Target, an XRE-family transcriptional regulator from Flavobacterium (possibly a single domain of it): MSSRINDNIKIIRELKNYTQEYMALRLGITQAGYSKIEKGSSTVSFEKLEEIAQVFEMDVRNIIKFDISLYLDPVFEKSTVPVEQGILVSRLYNDKIALLEKLLDKTNRELNLYKNKFGCL

Starting design, a 91-residue minibinder: PSEKEIFKQEMLKVIKKMREKGLSMDEVREFVLANIRTMKDNIDQKLFDFDFSRLSEENLQSLSDEDLLDLYGEVSVVYEKNQALEALKNQ

Predicted structure:
Amino acid sequence: MSSRINDNIKIIRELKNYTQEYMALRLGITQAGYSKIEKGSSTVSFEKLEEIAQVFEMDVRNIIKFDISLYLDPVFEKSTVPVEQGILVSRLYNDKIALLEKLLDKTNRELNLYKNKFGCL
Amino acid sequence: PSEKEIFKQEMLKVIKKMREKGLSMDEVREFVLANIRTMKDNIDQKLFDFDFSRLSEENLQSLSDEDLLDLYGEVSVVYEKNQALEALKNQ
């Protein structure tokens, strides 16, 4: 609820596994200029937010509303760290997991073909 | 027009654009709130004669759209003064 858009941008970039350099390149600005956006040393214009949304391939409204409360973590730390993640974050993580699973399946198939070809069984 | 009104009018132009692109007034309100929060975090509060308790989440959530826009203009003036002072210190 009390998140800044600057924080939302940083979290989403990290979830997408994009570097600050990649964001700066896509936005046509310097990495130093992009870093200032994420640090929250200045506000983000709506036009810049639209450009960032295009790089993230997300609706700008989801960046603005990126403030979904967390699922409880009752067992571990009783952490008070605000969960500025939400349903969108869960979807981003699930998409990443699905991609990694496909990559793992491909790698395992290639390994098995290698084992069969060279008699490692 | 005053500095406050300049910032309010610029934000009104942004709001119009956001509405034309289909954002709800709730989404517009969240965008304005997020900007106020960023400005609040970047003001050295002890340097300014401004009542920063007005920027509490409790107060921000209670304001009408009109009062929130007015507060946005007021905070923007303080923020720009703070940024000018920071620029001078970095000379």

The site combines a hydrophobic patch on the target's helices (Ile5, Phe46, Leu49, Val60, Ile64) with a loop running from Gly40 to Val44. Around them lie the target's polar Asn6 and charged Arg4, Glu47, Glu50, Arg61 and Lys65. The binder faces this surface mainly with its first two helices. All structures and binding outcomes described here come from computation rather than experiment. Each candidate carries one binder mutation and is compared with the working design, the best so far.

The first candidate carries N35Q, in helix 2, where Asn35 rests against target Thr43. When introduced into this binder, the mutation is predicted to improve binding. Gln35 keeps the Thr43 contact and adds a hydrogen bond to the backbone of target Val44, probably because the extra methylene brings its amide within reach. N35Q enters the working design.

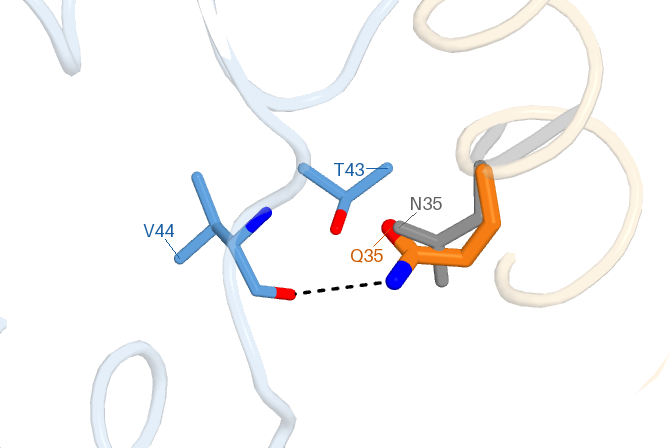
N35Q beside target Thr43 and Val44, with the old side chain in gray, the new one in orange and target residues in blue. Each close-up shows one of several predicted models, with close polar atoms joined by dashes; the discussion ignores those that don't recur across predictions.

In helix 1, M18V replaces a methionine that packs against target Phe46. The mutation severely compromises predicted affinity. Val18 still touches Phe46, but binder Lys21 stops packing against target Glu50, and a hydrogen bond from binder Tyr79 to the target's Ser41 backbone does not compensate. A short, branched side chain may fill this space less well than flexible methionine. Met18 stays.

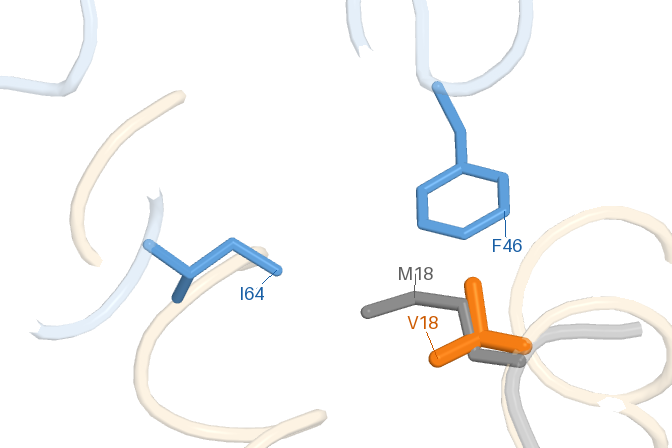
M18V with target Phe46 and Ile64.

E27D shortens a helix 2 glutamate that lies against target Arg61 and Lys65, forming a salt bridge with the latter. Introduced into the working design, it produces a predicted gain in binding. Asp27 retains the Arg61 contact and the salt bridge but no longer packs on Lys65. That lysine now pairs with binder Asp26 as well and lies against binder Glu30, while binder Leu23 reaches target Val60. The shorter acid appears to let its neighbors settle closer. E27D is carried forward.

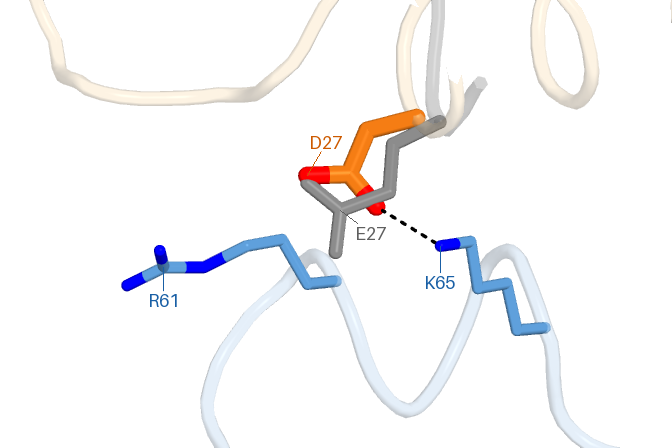
E27D with target Arg61 and Lys65.

The binder is next changed by Q35R, at the glutamine that contacts target Thr43 and bonds to the Val44 backbone. What follows in the model is a large impairment of binding. Arg35 still touches Thr43, but the backbone bond is gone and binder Thr38 loses contact with target Ser42. Reach evidently has to be matched to the site, with asparagine seemingly too short and arginine too long or unsuitably charged. Gln35 is retained.

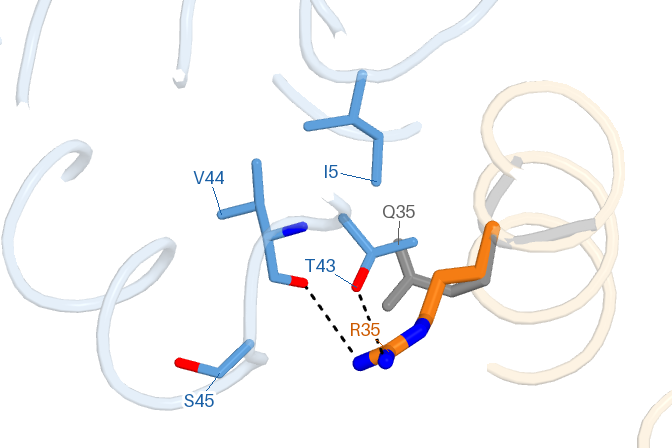
Q35R with target Ile5, Thr43, Val44 and Ser45.

F31H alters the helix 2 phenylalanine that sits among target Ile5, Phe46, Leu49 and Ile64. In this binder, the mutation is predicted to impair binding greatly. No reliable bound arrangement emerges, so new contacts cannot be assigned. A smaller, polar ring is plausibly a poor partner for this hydrophobic patch, and the candidate is dropped.

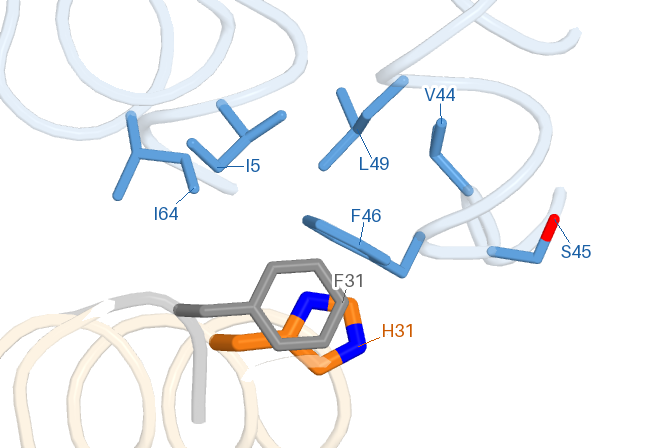
F31H with target Ile5, Phe46, Leu49, Ile64 and nearby residues.

M18I returns to the methionine lying against target Phe46. This mutation sharply reduces computed affinity. Ile18 also packs on Phe46, so the contacts alone do not explain the loss. Like valine, isoleucine branches close to the backbone, which suggests that shape matters here as well as hydrophobicity. The working design is unchanged.

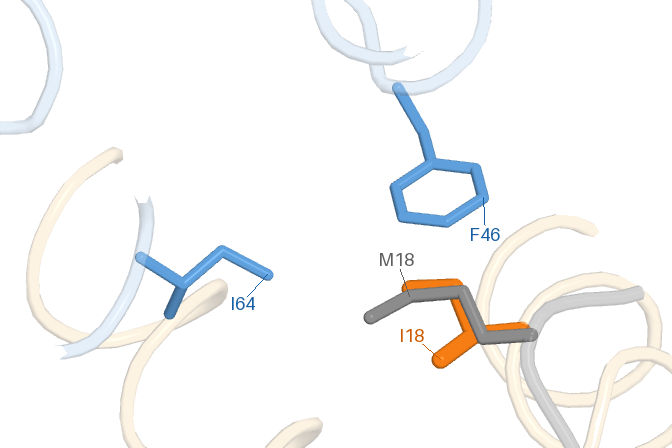
M18I with target Phe46 and Ile64.

T38F replaces a helix 2 threonine that hydrogen-bonds to target Asn6 and nestles against Ser42 and Thr43. Placed in the working design, it produces a large predicted loss in binding. Phe38 touches target Gly40, Ser42 and Thr43 but cannot make the Asn6 bond. Binder Arg37 loses its bond to the target's Ser3 backbone, and binder Asn42 loses its hold on Gly40 and Ser41. The ring probably wedges the surfaces apart. Thr38 stays.

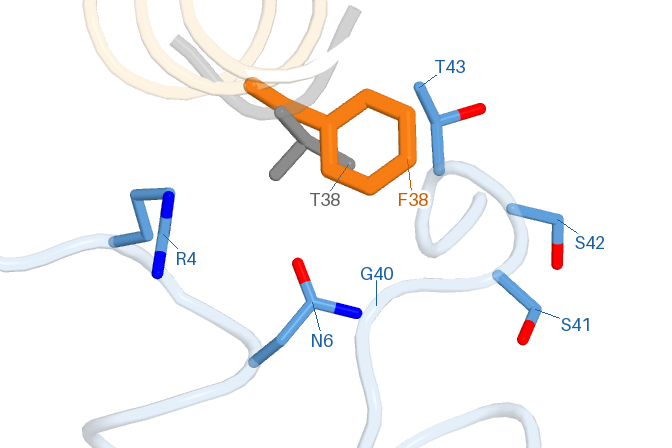
T38F with target Arg4, Asn6 and the loop from Gly40 to Thr43.

In helix 4, the binder is changed by Q83N, at a glutamine that only grazes target Ser41. The modelled result is no net effect on binding. Asn83 makes no persistent target contact, while binder Glu57 gains a hydrogen bond to target Ser2. Position 83 seems too peripheral for the shortening to matter, and the mutation is not adopted.

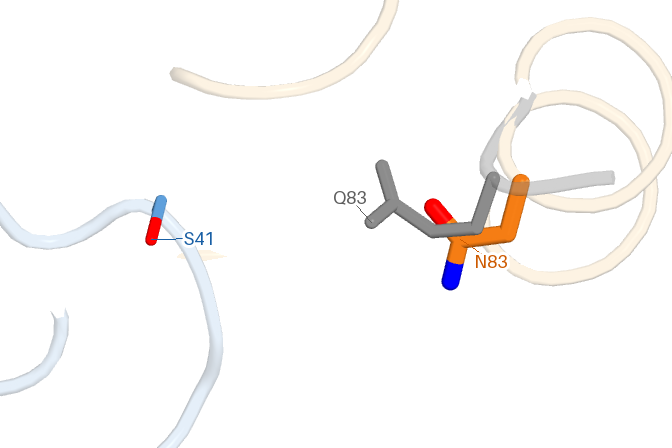
Q83N with target Ser41.

F31Y adds a hydroxyl to the ring seated among target Ile5, Phe46, Leu49 and Ile64. When introduced, it is expected to weaken binding. Tyr31 forms hydrogen bonds to the backbone of target Val44 and Phe46 and keeps most of the packing, but loses Ile64. The new bonds apparently do not repay that loss and the cost of burying a polar group. As with histidine, the more polar ring fares worse, and Phe31 remains.

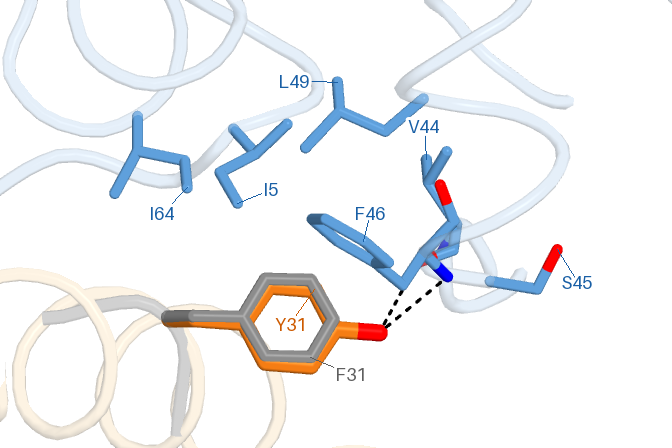
F31Y with target Ile5, Val44, Phe46, Leu49, Ile64 and neighboring Ser45.

M18F puts an aromatic ring in place of the methionine that meets target Phe46. The mutation strongly compromises predicted affinity. The model cannot place this candidate on the target with confidence. Together with the valine and isoleucine results, this suggests a space suited to a slender, flexible chain, where neither branching nor a rigid ring fits well. Met18 is kept.

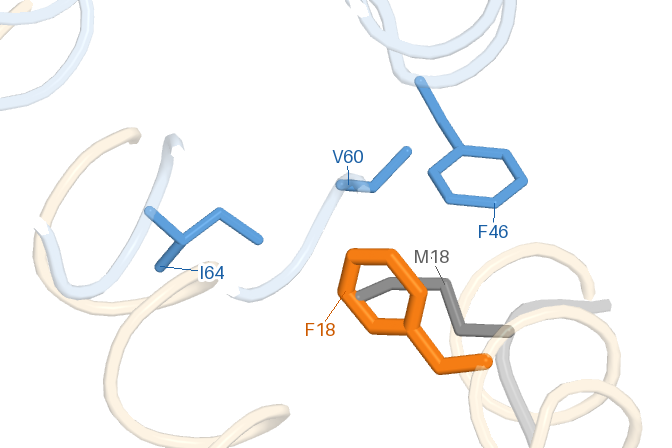
M18F with target Phe46, Val60 and Ile64.

E57S trims a helix 3 glutamate that touches target Ser2. Introduced into the working design, it produces no net change in predicted binding. Ser57 has no lasting contact with the target, implying that this touch near the target's N-terminus contributes little. The mutation is set aside.

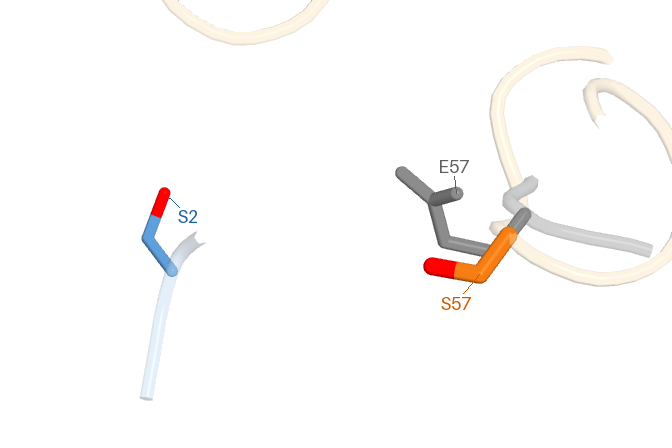
E57S with target Ser2.

The binder is then changed by R37Q, at a helix 2 arginine that lies against target Ser2 and bonds to the Ser3 backbone. Computed binding stays about the same. Gln37 packs on target Arg4 instead, and Ser2 exchanges its contact with binder Glu57 for a hydrogen bond with binder Glu30. This edge of the site appears to accept alternative polar arrangements. Arg37 stays.

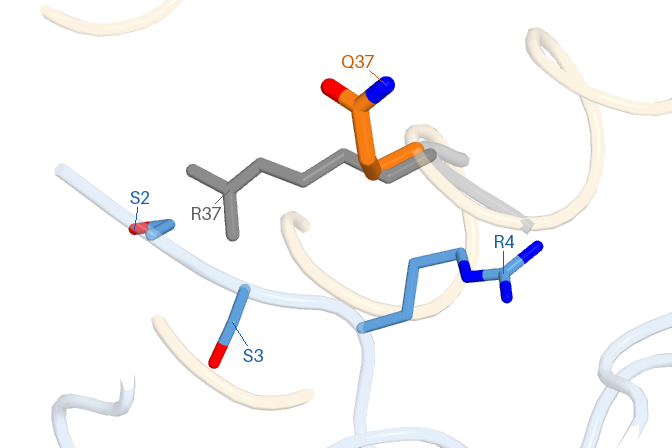
R37Q with target Ser2, Ser3 and Arg4.

K17R exchanges a helix 1 lysine that forms salt bridges with target Glu47 and Glu50. In this binder, it has no appreciable predicted effect on binding. Arg17 merely brushes target Phe46 and Glu47, and the salt bridges disappear. They may be worth little because they are exposed to water, or the retained positive charge may suffice. The mutation is not carried forward.

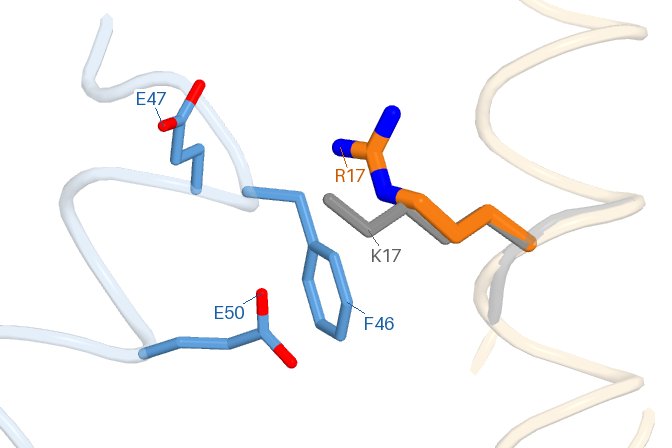
K17R with target Phe46, Glu47 and Glu50.

D41A removes the helix 2 carboxylate that pairs with target Arg4. The mutation lowers predicted affinity. Ala41 scarcely reaches Arg4; elsewhere, binder Glu57 leaves target Ser2 and binder Tyr79 gains its bond to the target's Ser41 backbone. The lost salt bridge is the likeliest cause, since a methyl group cannot complement arginine's charge. Asp41 is retained.

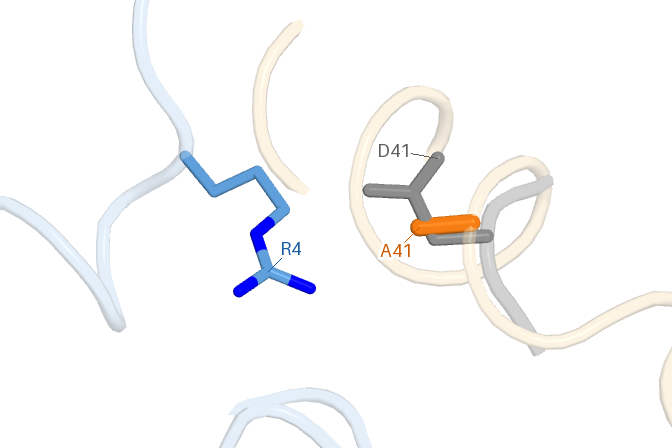
D41A with target Arg4.

T38R revisits the threonine that bonds to target Asn6 and packs beside Ser42 and Thr43. Added to the working design, it produces a steep loss in modelled binding. No dependable complex is obtained. Arginine and phenylalanine differ in chemistry but share bulk, so lack of room is a reasonable explanation for both, and the nearby target Arg4 may also repel the added charge. Thr38 remains.

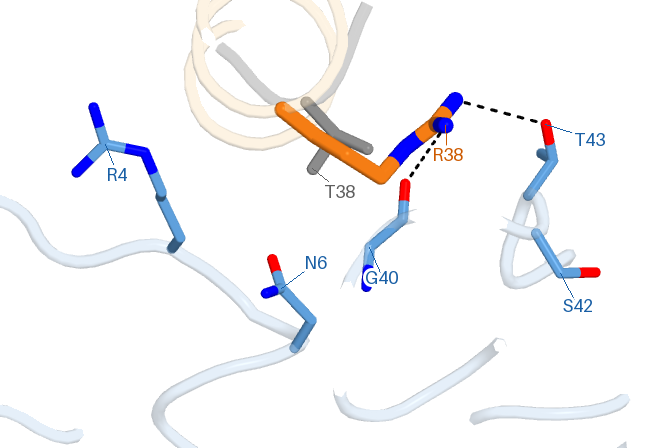
T38R with target Arg4, Asn6, Gly40, Ser42 and Thr43.

The binder is changed by K21H, at a helix 1 lysine that both packs against target Glu50 and forms a salt bridge with it. What follows is a large predicted impairment. His21 makes only a hydrogen bond to Glu50, and a new contact between binder Lys17 and target Phe46 does not offset the change. Histidine is shorter and mostly neutral, so it probably replaces neither lysine's reach nor its charge. Lys21 stays.

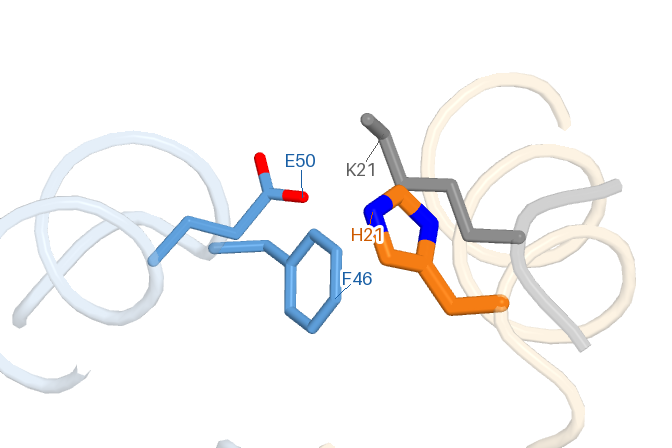
K21H with target Phe46 and Glu50.

M39L replaces a helix 2 methionine that, in the working design, makes only glancing contact with target Thr43. When introduced into this binder, it is predicted to improve binding. Leu39 packs against Thr43, and binder Tyr79 bonds to the target's Ser41 backbone. That bond also appears in weaker candidates, so the firmer fit of leucine against the threonine is the more likely reason. M39L is adopted.

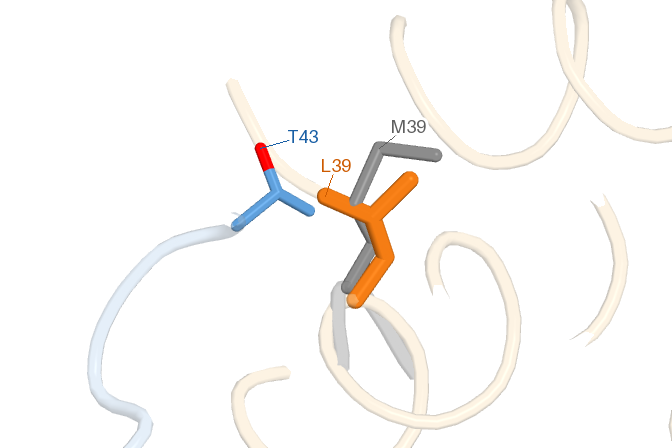
M39L with target Thr43.

The best design overall combines N35Q, E27D and M39L. Its modelled interface is confident, and its predicted binding is far better than that of the starting design.

Final design: PSEKEIFKQEMLKVIKKMREKGLSMDDVREFVLAQIRTLKDNIDQKLFDFDFSRLSEENLQSLSDEDLLDLYGEVSVVYEKNQALEALKNQ

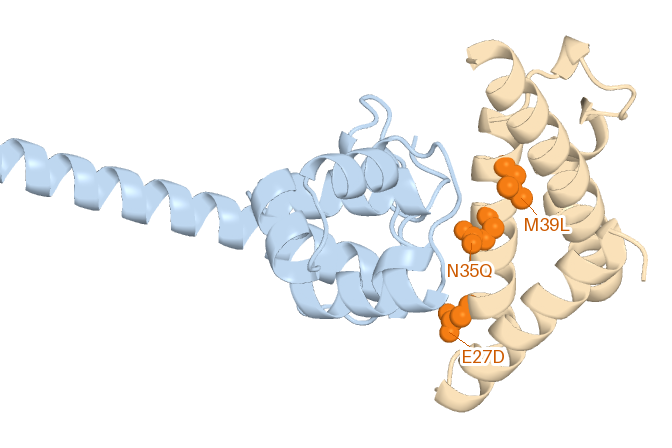
The whole final complex, with the target in pale blue, the binder in pale orange and side chains that differ from the start as orange spheres.

The predictions favor a binder that covers the target's hydrophobic patch with closely fitted nonpolar side chains. Phenylalanine at binder position 31 spans target Ile5, Phe46, Leu49 and Ile64, and flexible methionine at 18 lies against Phe46, with binder Val14, Leu23 and Ala34 completing the cover. Along the target loop, the models prefer glutamine at 35 to reach the Val44 backbone, leucine at 39 against Thr43, and small, polar threonine at 38, which also bonds to Asn6.

Around this center, the predictions favor complementary charges of suitable length: lysine at binder position 21 for target Glu50, aspartate at 27 for Lys65 and aspartate at 41 for Arg4. Binder positions 17, 37, 57 and 83 tolerate the substitutions tried, without computed benefit. The changes to avoid, by these predictions, are polar rings at 31, early branching or an aromatic ring at 18, bulk at 38, arginine at 35, and loss of the charges at 21 and 41.